# Reshaping a nanobody against a tRNA-splicing endonuclease

The starting design is a 120-residue nanobody against the tRNA-splicing endonuclease of Pyrobaculum islandicum.

Target: MKGVLKGLAVVVEDVEFARKLYKEGFYGRFLGYDKVRREEVDKISAPLILALYEALYLAERGKLKVVSKNGTEVLPEKLIELGREKIKNFDDIYKIYKYFRDLGYVVKSGLKFGALFSVYERGPGIDHAPMVVVFLEPDRGISATDITRGGRLSHSVKKTFTLATVSKQTGEVVLLGFSWAKL

Starting nanobody: DVQLVESGGGLVQAGGSLRLSCAASGFSIRDFLMYWGRQAPGKGREWVSFIYPDGDDTAYASSVKGRFTISRDNAKNTLYLQMNNLKPEDTALYYCAKLDELPYGLRDSWGQGTQVTVSS

Predicted complex (target, then binder):
């Protein structure tokens, strides 16, 4: 059960495997689709495109074999090296990704909210709204702009705006949640 | 600034051929997964074909395999779809897309599309 690495993405061409991954945790995106509800998955015959964090997470847990275009296996250590080369703060961001996934959350891109991740208890199209997670670099202070932007986003989606970082001292994920309070 | 402009659509009789072009600007198509999708009237979008970066490796939806060929000319920064033995069910808006690999996710950039109409 394999995916082909290209750039920062992994392409799963096998339709049945693609459907399985998506049903299990909303991993990836079907090529050509924005969002697919779980009940619609069996109607989709498209490749599944995994982001690097998704592919790495699945590979470390033995659920995905990543190969190069010539069929040579790409081990998780090589995916980590690629991530470190191409993505600023990769290790911390991946720790945050793993934190939510290991707790049973569904973790999707936060791009449409100007954020790092959108985090769901059950999944997109099932939950009313995601938790919106923004990366806070270690030692960076929280600005008034961060708080204002988070407040507006939290109000509009009725979910907690969350700053996430990794403690330099403990290596643990640290979350700071903001919610819109009435009075 | 990223632009994708499709051309080459039109009206064709069943059994005929068309070649679609997608002129890209603001990026080099050799560096990205590029693909064609289509949307028929009253139906959802579906993928048609993609081509891997920096190579000849391609894939096709089962409905078009053996009839359609995706290719690109990196020097002209242009993606192509050769469509042979066209059928009425191939009638759709065909669009060109670029898969962006972002640090924290994936995003598609789309063209406006070109209409292909196959008469019986």
């Amino acid at each position: 059960m394999k995916g082909v690495l290209k750039g920062l993405a992994v392409v799963v061409e096998d339709v049945e495997f693609a459907r399985k991954l998506y049903k299990e945790g909303f991993y990836g995106r079907f090529l050509g689709y924005d969002k697919v509800r779980r009940e619609e998955v069996d109607k989709i015959s498209a490749p599944l495109i995994l982001a690097l964090y998704e592919a790495l997470y699945l590979a470390e847990r033995g659920k995905l074999k990543v190969v190069s275009k010539n069929g040579t296996e790409v081990l998780p250590e090589k995916l980590i090296e690629l991530g470190r080369e191409k993505i600023k703060n990769f290790d911390d961001i991946y720790k945050i990704y793993k934190y939510f996934r290991d707790l049973g959350y569904v973790v999707k891109s936060g791009l449409k909210f100007g954020a790092l991740f959108s985090v769901y208890e059950r999944g997109p199209g099932i939950d009313h709204a995601p938790m919106v997670v923004v990366f806070l670099e270690p030692d960076r202070g929280i600005s008034a702009t961060d708080i204002t932007r988070g407040g507006r986003l939290s109000h509009s989606v009725k979910k907690t705006f969350t700053l996430a970082t990794v403690s330099k001292q403990t290596g643990e994920v640290v979350l700071l949640g903001f919610s819109w309070a009435k009075l | 600034d990223v632009q994708l402009v499709e051309s080459g659509g039109g009206l064709v009789q069943a059994g005929g051929s068309l070649r679609l072009s997608c002129a890209a600007s603001g990026f080099s198509i050799r560096d990205f997964l590029m693909y064609w999708g289509r949307q028929a009237p009253g139906k959802g979008r579906e993928w048609v074909s993609f081509i891997y970066p920096d190579g000849d490796d391609t894939a096709y939806a089962s409905s078009v395999k053996g009839r359609f060929t995706i290719s690109r000319d990196n020097a002209k920064n242009t993606l192509y779809l050769q469509m042979n033995n066209l059928k009425p069910e191939d009638t759709a808006l065909y669009y060109c897309a670029k898969l962006d690999e972002l640090p924290y996710g994936l995003r598609d950039s789309w063209g406006q599309g070109t209409q292909v109409t196959v008469s019986s």

Numbering is sequential along each chain, not by antibody convention. The binder's Tyr35, Trp47 and Phe50 gather around target Leu31, while its Tyr52 hydrogen-bonds to target Glu13. CDR3 covers the target's hydrophobic Ile49, Ile87, Leu111 and Leu116, and binder Asp108 forms a salt bridge with target Arg29.

All structures and effects here are computed predictions, and real binding may differ. Each round modifies the parent, the best design so far, and substitutions carry forward only where stated.

## Round 1

Q: Does Asp31→Tyr + Pro53→Asn + Glu101→Gln make a better binder than the parent?

A: No, it is predicted to be poorer. Binder Asn53 only grazes target Lys6, where proline rested, although Gln101 adds a hydrogen bond to that lysine's backbone. Binder position 31 makes no lasting contact either way.

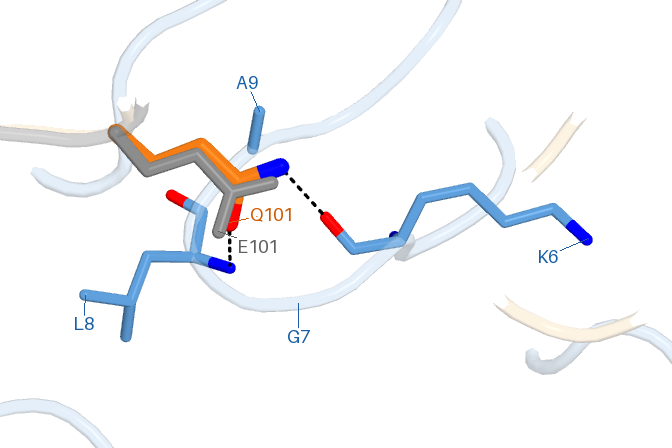
Glu101→Gln, with the old side chain gray, the new one orange, and target Lys6, Gly7, Leu8 and Ala9 blue. In every panel, a dashed line is a polar contact in that particular model; the description keeps to bonds found in a majority of the models.

## Round 2

Q: How does Tyr35→Asn + Leu102→Tyr + Tyr104→Phe compare with the parent?

A: Its predicted affinity falls short. The smaller Asn35 loses target Gly32, while Tyr102 keeps target Leu111 and Phe104 gains target Ile93 and Ser109. This round alone cannot separate their effects.

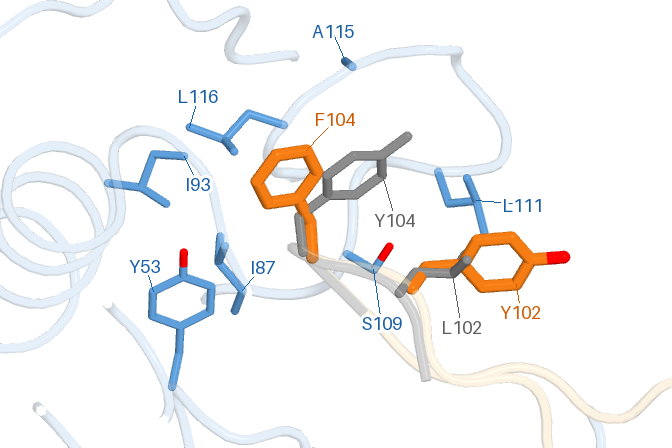
Tyr104→Phe + Leu102→Tyr near target Ile93, Ser109, Leu111 and Leu116.

## Round 3

Q: How would binding shift with Pro53→Ser + Gly105→Asp + Arg107→Leu?

A: It is expected to weaken. Asp105 gains a salt bridge to target Arg29, and Leu107 still meets target Leu111. However, binder Ser53 barely reaches target Lys6, and Leu102 leaves target Leu111, losses that may outweigh the gains.

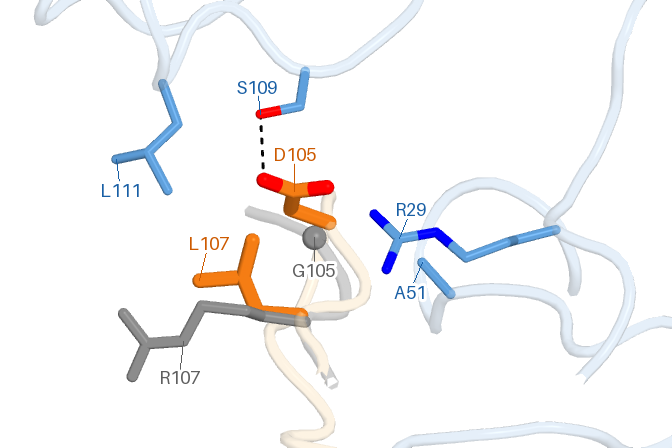
Gly105→Asp + Arg107→Leu near target Arg29, Ser109 and Leu111.

## Round 4

Q: True or false: Tyr52→Leu + Asp57→Ala + Pro103→Trp would boost affinity.

A: False; predicted affinity drops sharply. Binder Leu52 cannot supply tyrosine's hydrogen bond to target Glu13, and bulky Trp103 trades target Ile87 for target Tyr53, Leu111 and Phe117. The whole binder shifts, and no single substitution can be blamed.

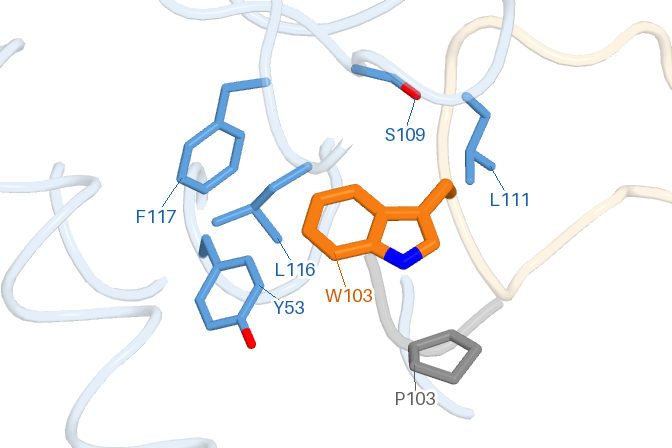
Pro103→Trp near target Tyr53, Leu111 and Phe117, with the old binder laid onto the new pose.

## Round 5

Q: Is Tyr35→Asn alone an improvement on the parent?

A: No, it is a far poorer binder in the prediction. Asparagine keeps target Leu31 but loses Gly32, suggesting that this target loop needs the broad cover of an aromatic ring.

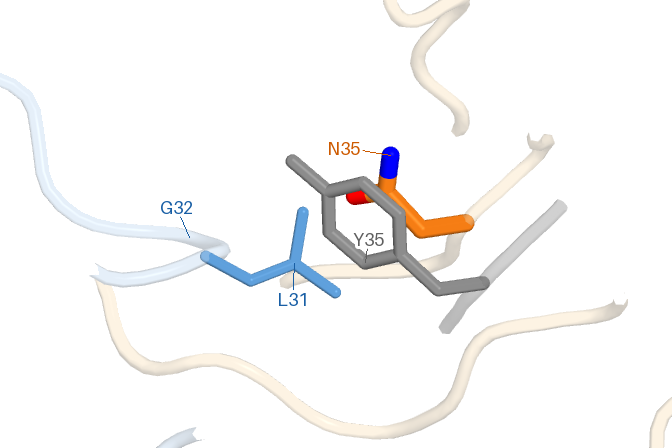
Tyr35→Asn beside target Leu31 and Gly32.

## Round 6

Q: Where does Pro103→Met stand against the parent?

A: Its computed affinity is a close match. Methionine preserves the hydrophobic contact with target Ile87, and its backbone adds a hydrogen bond to target Tyr53 without evident benefit.

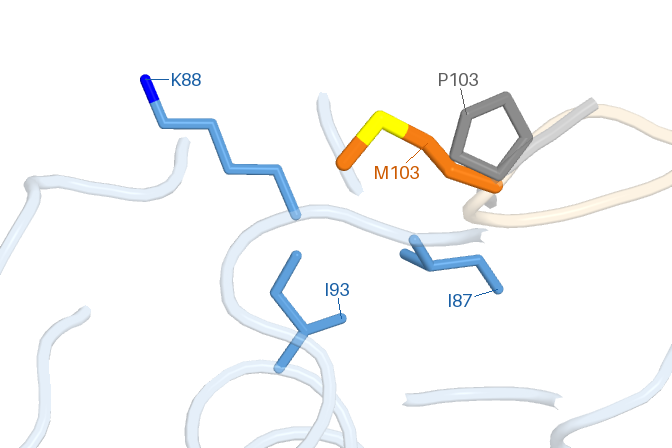
Pro103→Met near target Ile87, Lys88 and Ile93.

## Round 7

Q: What would Leu33→Ile do to binding?

A: Predicted binding stays about level. Leucine only brushes target Val11 and Leu31, and isoleucine brushes just the valine, so this conservative swap probably has little to disturb.

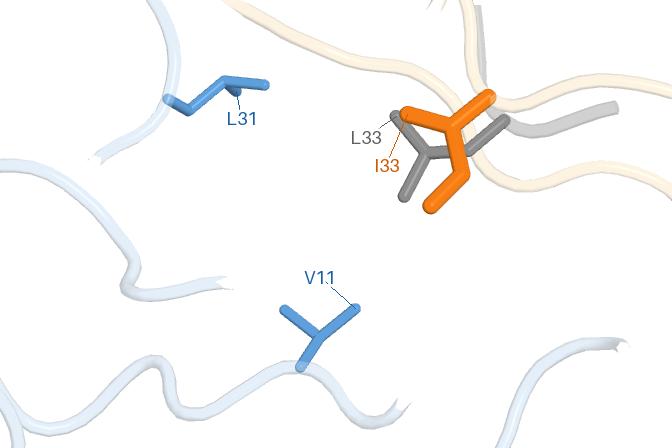
Leu33→Ile near target Val11 and Leu31.

## Round 8

Q: True or false: Pro53→Tyr would raise affinity.

A: False; modelled affinity goes down. The new ring lies against target Gly7 instead of Lys6. Next door, binder Tyr52 loses target Val11 and its hydrogen bond to target Glu13, which may explain the cost.

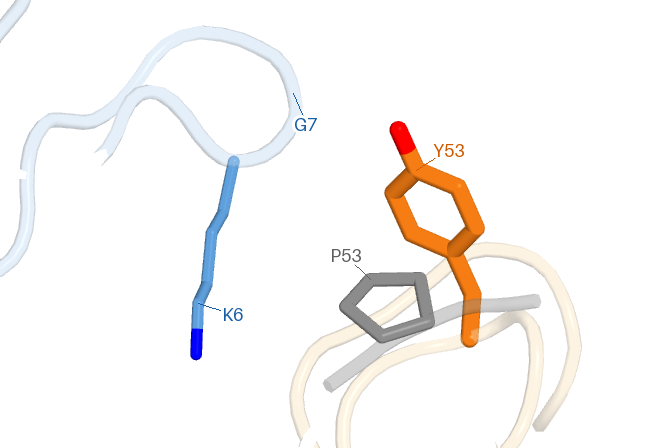
Pro53→Tyr beside target Lys6 and Gly7.

## Round 9

Q: Does Glu101→Gln alone make a better binder?

A: No, it is predicted to bind less well. Glutamine hydrogen-bonds to the backbone of target Lys6 as well as Leu8, but loses target Gly7. Binder Pro53 also slips off that lysine, so the extra bond may come at the expense of packing.

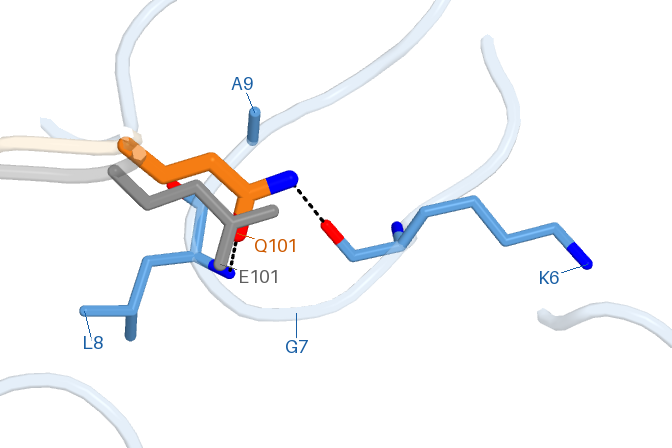
Glu101→Gln beside target Lys6, Gly7, Leu8 and Ala9.

## Round 10

Q: How does Pro103→Tyr measure up to the parent?

A: It falls short in predicted affinity. Tyrosine keeps target Ile87, adds target Lys88 and Ile93, and hydrogen-bonds to the lysine's backbone. These gains do not explain the decline.

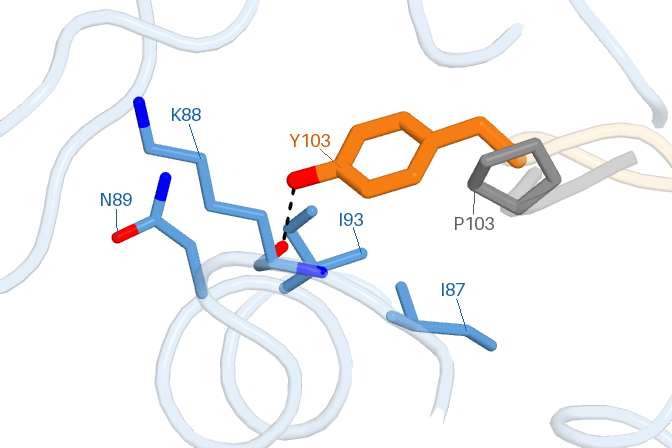
Pro103→Tyr near target Ile87, Lys88 and Ile93.

## Round 11

Q: How would binding respond to Leu106→Phe?

A: It is expected to strengthen, and this design becomes the parent. Phenylalanine retains target Ile49 and Ala51 and also reaches target Ala9 and Leu50. The larger ring probably covers these hydrophobic strand residues more fully.

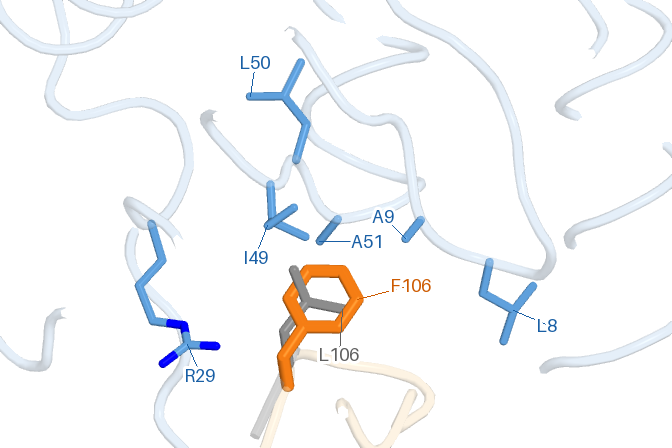
Leu106→Phe among target Ala9, Ile49, Leu50 and Ala51.

## Round 12

Q: True or false: Pro103→Val would increase affinity.

A: False; computed affinity declines. Valine still touches target Ile87, but neighbouring Tyr104 loses its packing against target Tyr53, Ile87 and Ile93. Branching close to the backbone may alter how the loop sits.

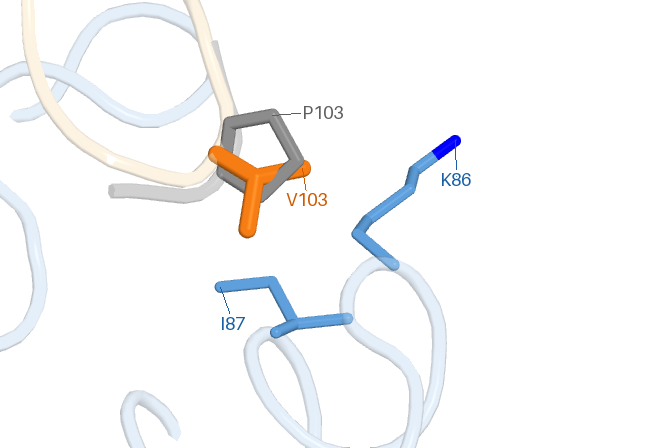
Pro103→Val beside target Lys86 and Ile87.

## Round 13

Q: Is the Pro53→Glu version better than the parent?

A: No, it is predicted to be slightly poorer. In this parent, proline lies against target Lys6 and hydrogen-bonds to it through the backbone, whereas glutamate only skims it. A new salt bridge from binder Asp54 to that lysine may soften the loss.

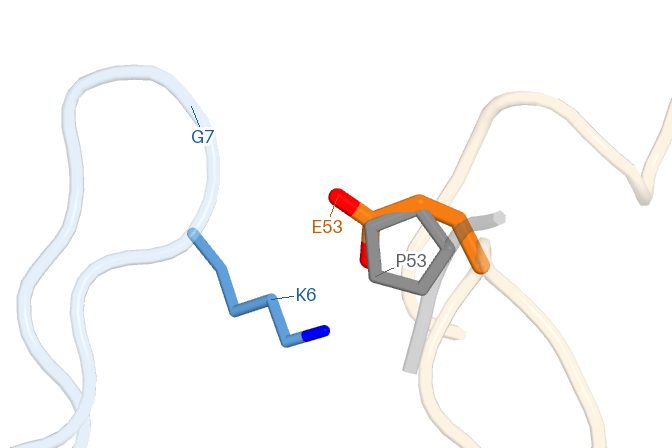
Pro53→Glu near target Lys6 and Gly7.

## Round 14

Q: How does Tyr52→Phe compare in affinity?

A: It trails the parent in the prediction. The ring still meets target Lys6 and Val11, but removing the hydroxyl removes the hydrogen bond to target Glu13, the likely cause.

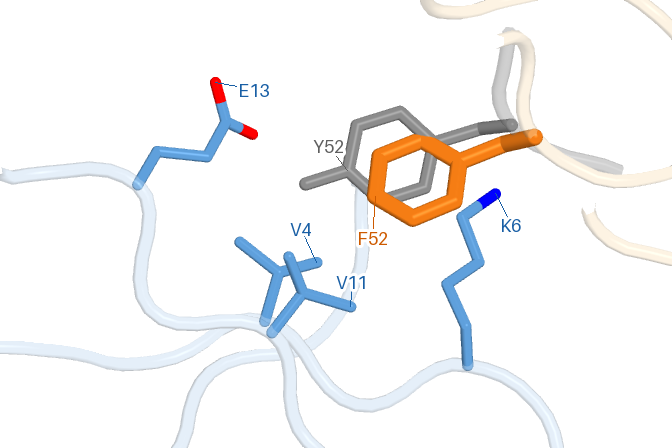
Tyr52→Phe near target Lys6, Val11 and Glu13.

## Round 15

Q: What would happen to binding with Asp108→Tyr?

A: It is predicted to weaken greatly. Neutral tyrosine cannot replace the salt bridge to target Arg29. That is a plausible cause, but the variant cannot be placed reliably on the target, so its contacts are unknown.

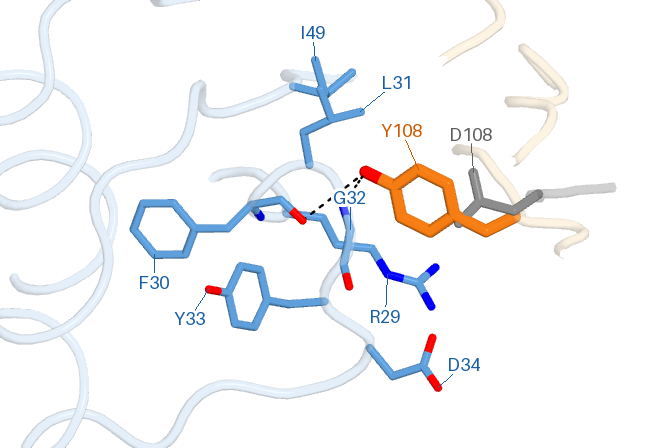
Asp108→Tyr with target Arg29, Leu31, Asp34 and Ile49.

## Round 16

Q: True or false: Phe50→Met would boost affinity.

A: True, predicted affinity rises, making this the new parent. Methionine touches target Glu13, Leu31 and Pro47, just as phenylalanine did. Its flexible chain may fit more comfortably, though the contacts alone do not explain the gain.

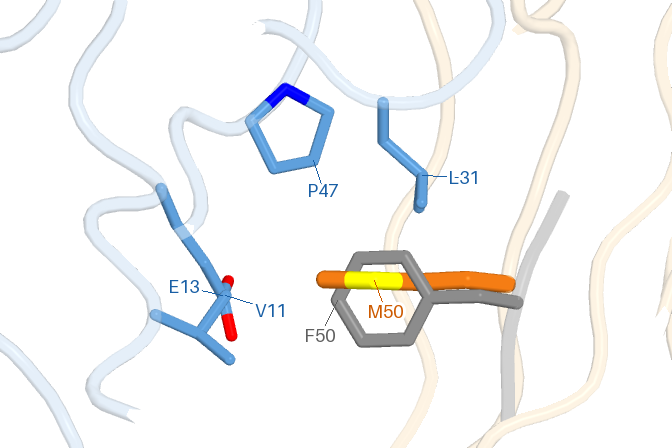
Phe50→Met among target Glu13, Leu31 and Pro47.

## Round 17

Q: Does Asp54→Glu + Glu101→Met + Tyr104→Met give a better binder?

A: Yes, slightly better by prediction, and all three carry forward. Met104 exchanges target Ile87 and Lys88 for target Phe117 and a backbone hydrogen bond to target Tyr53. Met101 gives up the hydrogen bond to target Leu8 but rests against target Lys6, while binder Glu54 leaves target Lys69. Which substitution helps is unresolved.

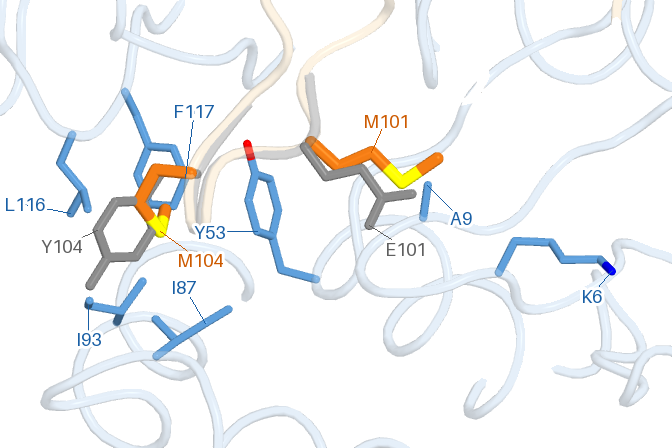
Tyr104→Met + Glu101→Met near target Lys6, Ala9, Tyr53 and Phe117.

## Round 18

Q: How does Met34→Glu + Met50→Phe + Met104→Phe fare against the parent?

A: Its modelled affinity falls far short. Phe104 gains target Ile87 but loses target Phe117 and the hydrogen bond to target Tyr53, and binder Phe50 reverses an earlier gain. Binder position 34 has no stable target contact and usually faces a nanobody's core, where a charge could be disruptive.

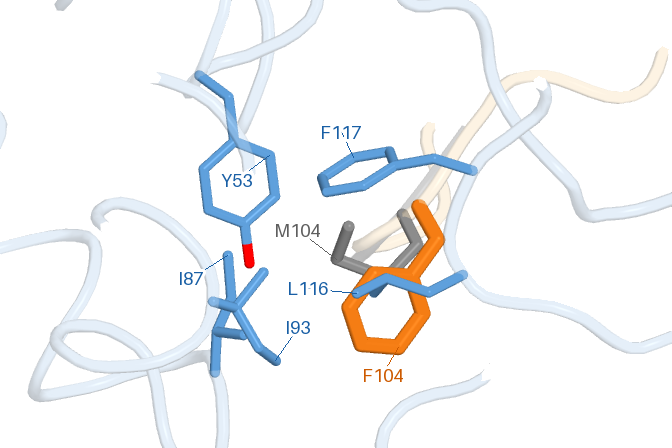
Met104→Phe among target Tyr53, Ile87, Leu116 and Phe117.

## Round 19

Q: How would binding change with Pro103→Ser?

A: It is expected to stay about the same, so the parent is retained. Serine maintains proline's contact with target Ile87, suggesting that the rigid ring is not essential.

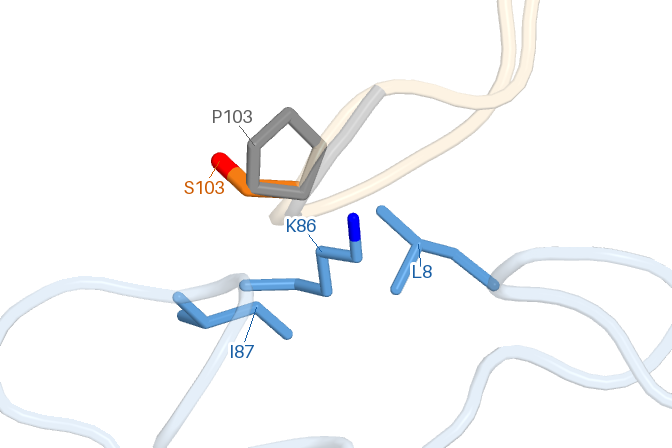
Pro103→Ser near target Leu8, Lys86 and Ile87.

## The final design and what the target wants

The best design carries Phe50→Met + Asp54→Glu + Glu101→Met + Tyr104→Met + Leu106→Phe. It is predicted to bind far better than the start, with a confidently modelled interface.

Final nanobody: DVQLVESGGGLVQAGGSLRLSCAASGFSIRDFLMYWGRQAPGKGREWVSMIYPEGDDTAYASSVKGRFTISRDNAKNTLYLQMNNLKPEDTALYYCAKLDMLPMGFRDSWGQGTQVTVSS

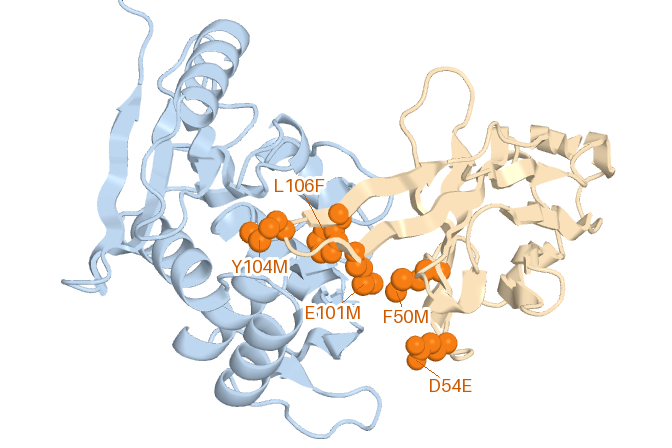
The final complex, with the target pale blue, the binder pale orange and the changed side chains as orange spheres.

The predictions favor well-fitted hydrophobic side chains: phenylalanine at binder position 106 against target Ala9 and Ile49, and methionine at 50 against target Leu31 and Pro47. Methionines at 101 and 104 are supported only as a group with Glu54. The predictions also favor keeping binder Tyr35 over target Leu31 and Gly32, binder Pro53 against target Lys6, the hydroxyl of binder Tyr52 for target Glu13, and acidic Asp108 opposite target Arg29.

Binder position 103 accepts proline, methionine or serine, while tyrosine and valine are best avoided there, as is glutamine at 101. Extra contacts alone do not ensure better predicted binding, and the substitutions that helped on their own preserved the packing their position already provided.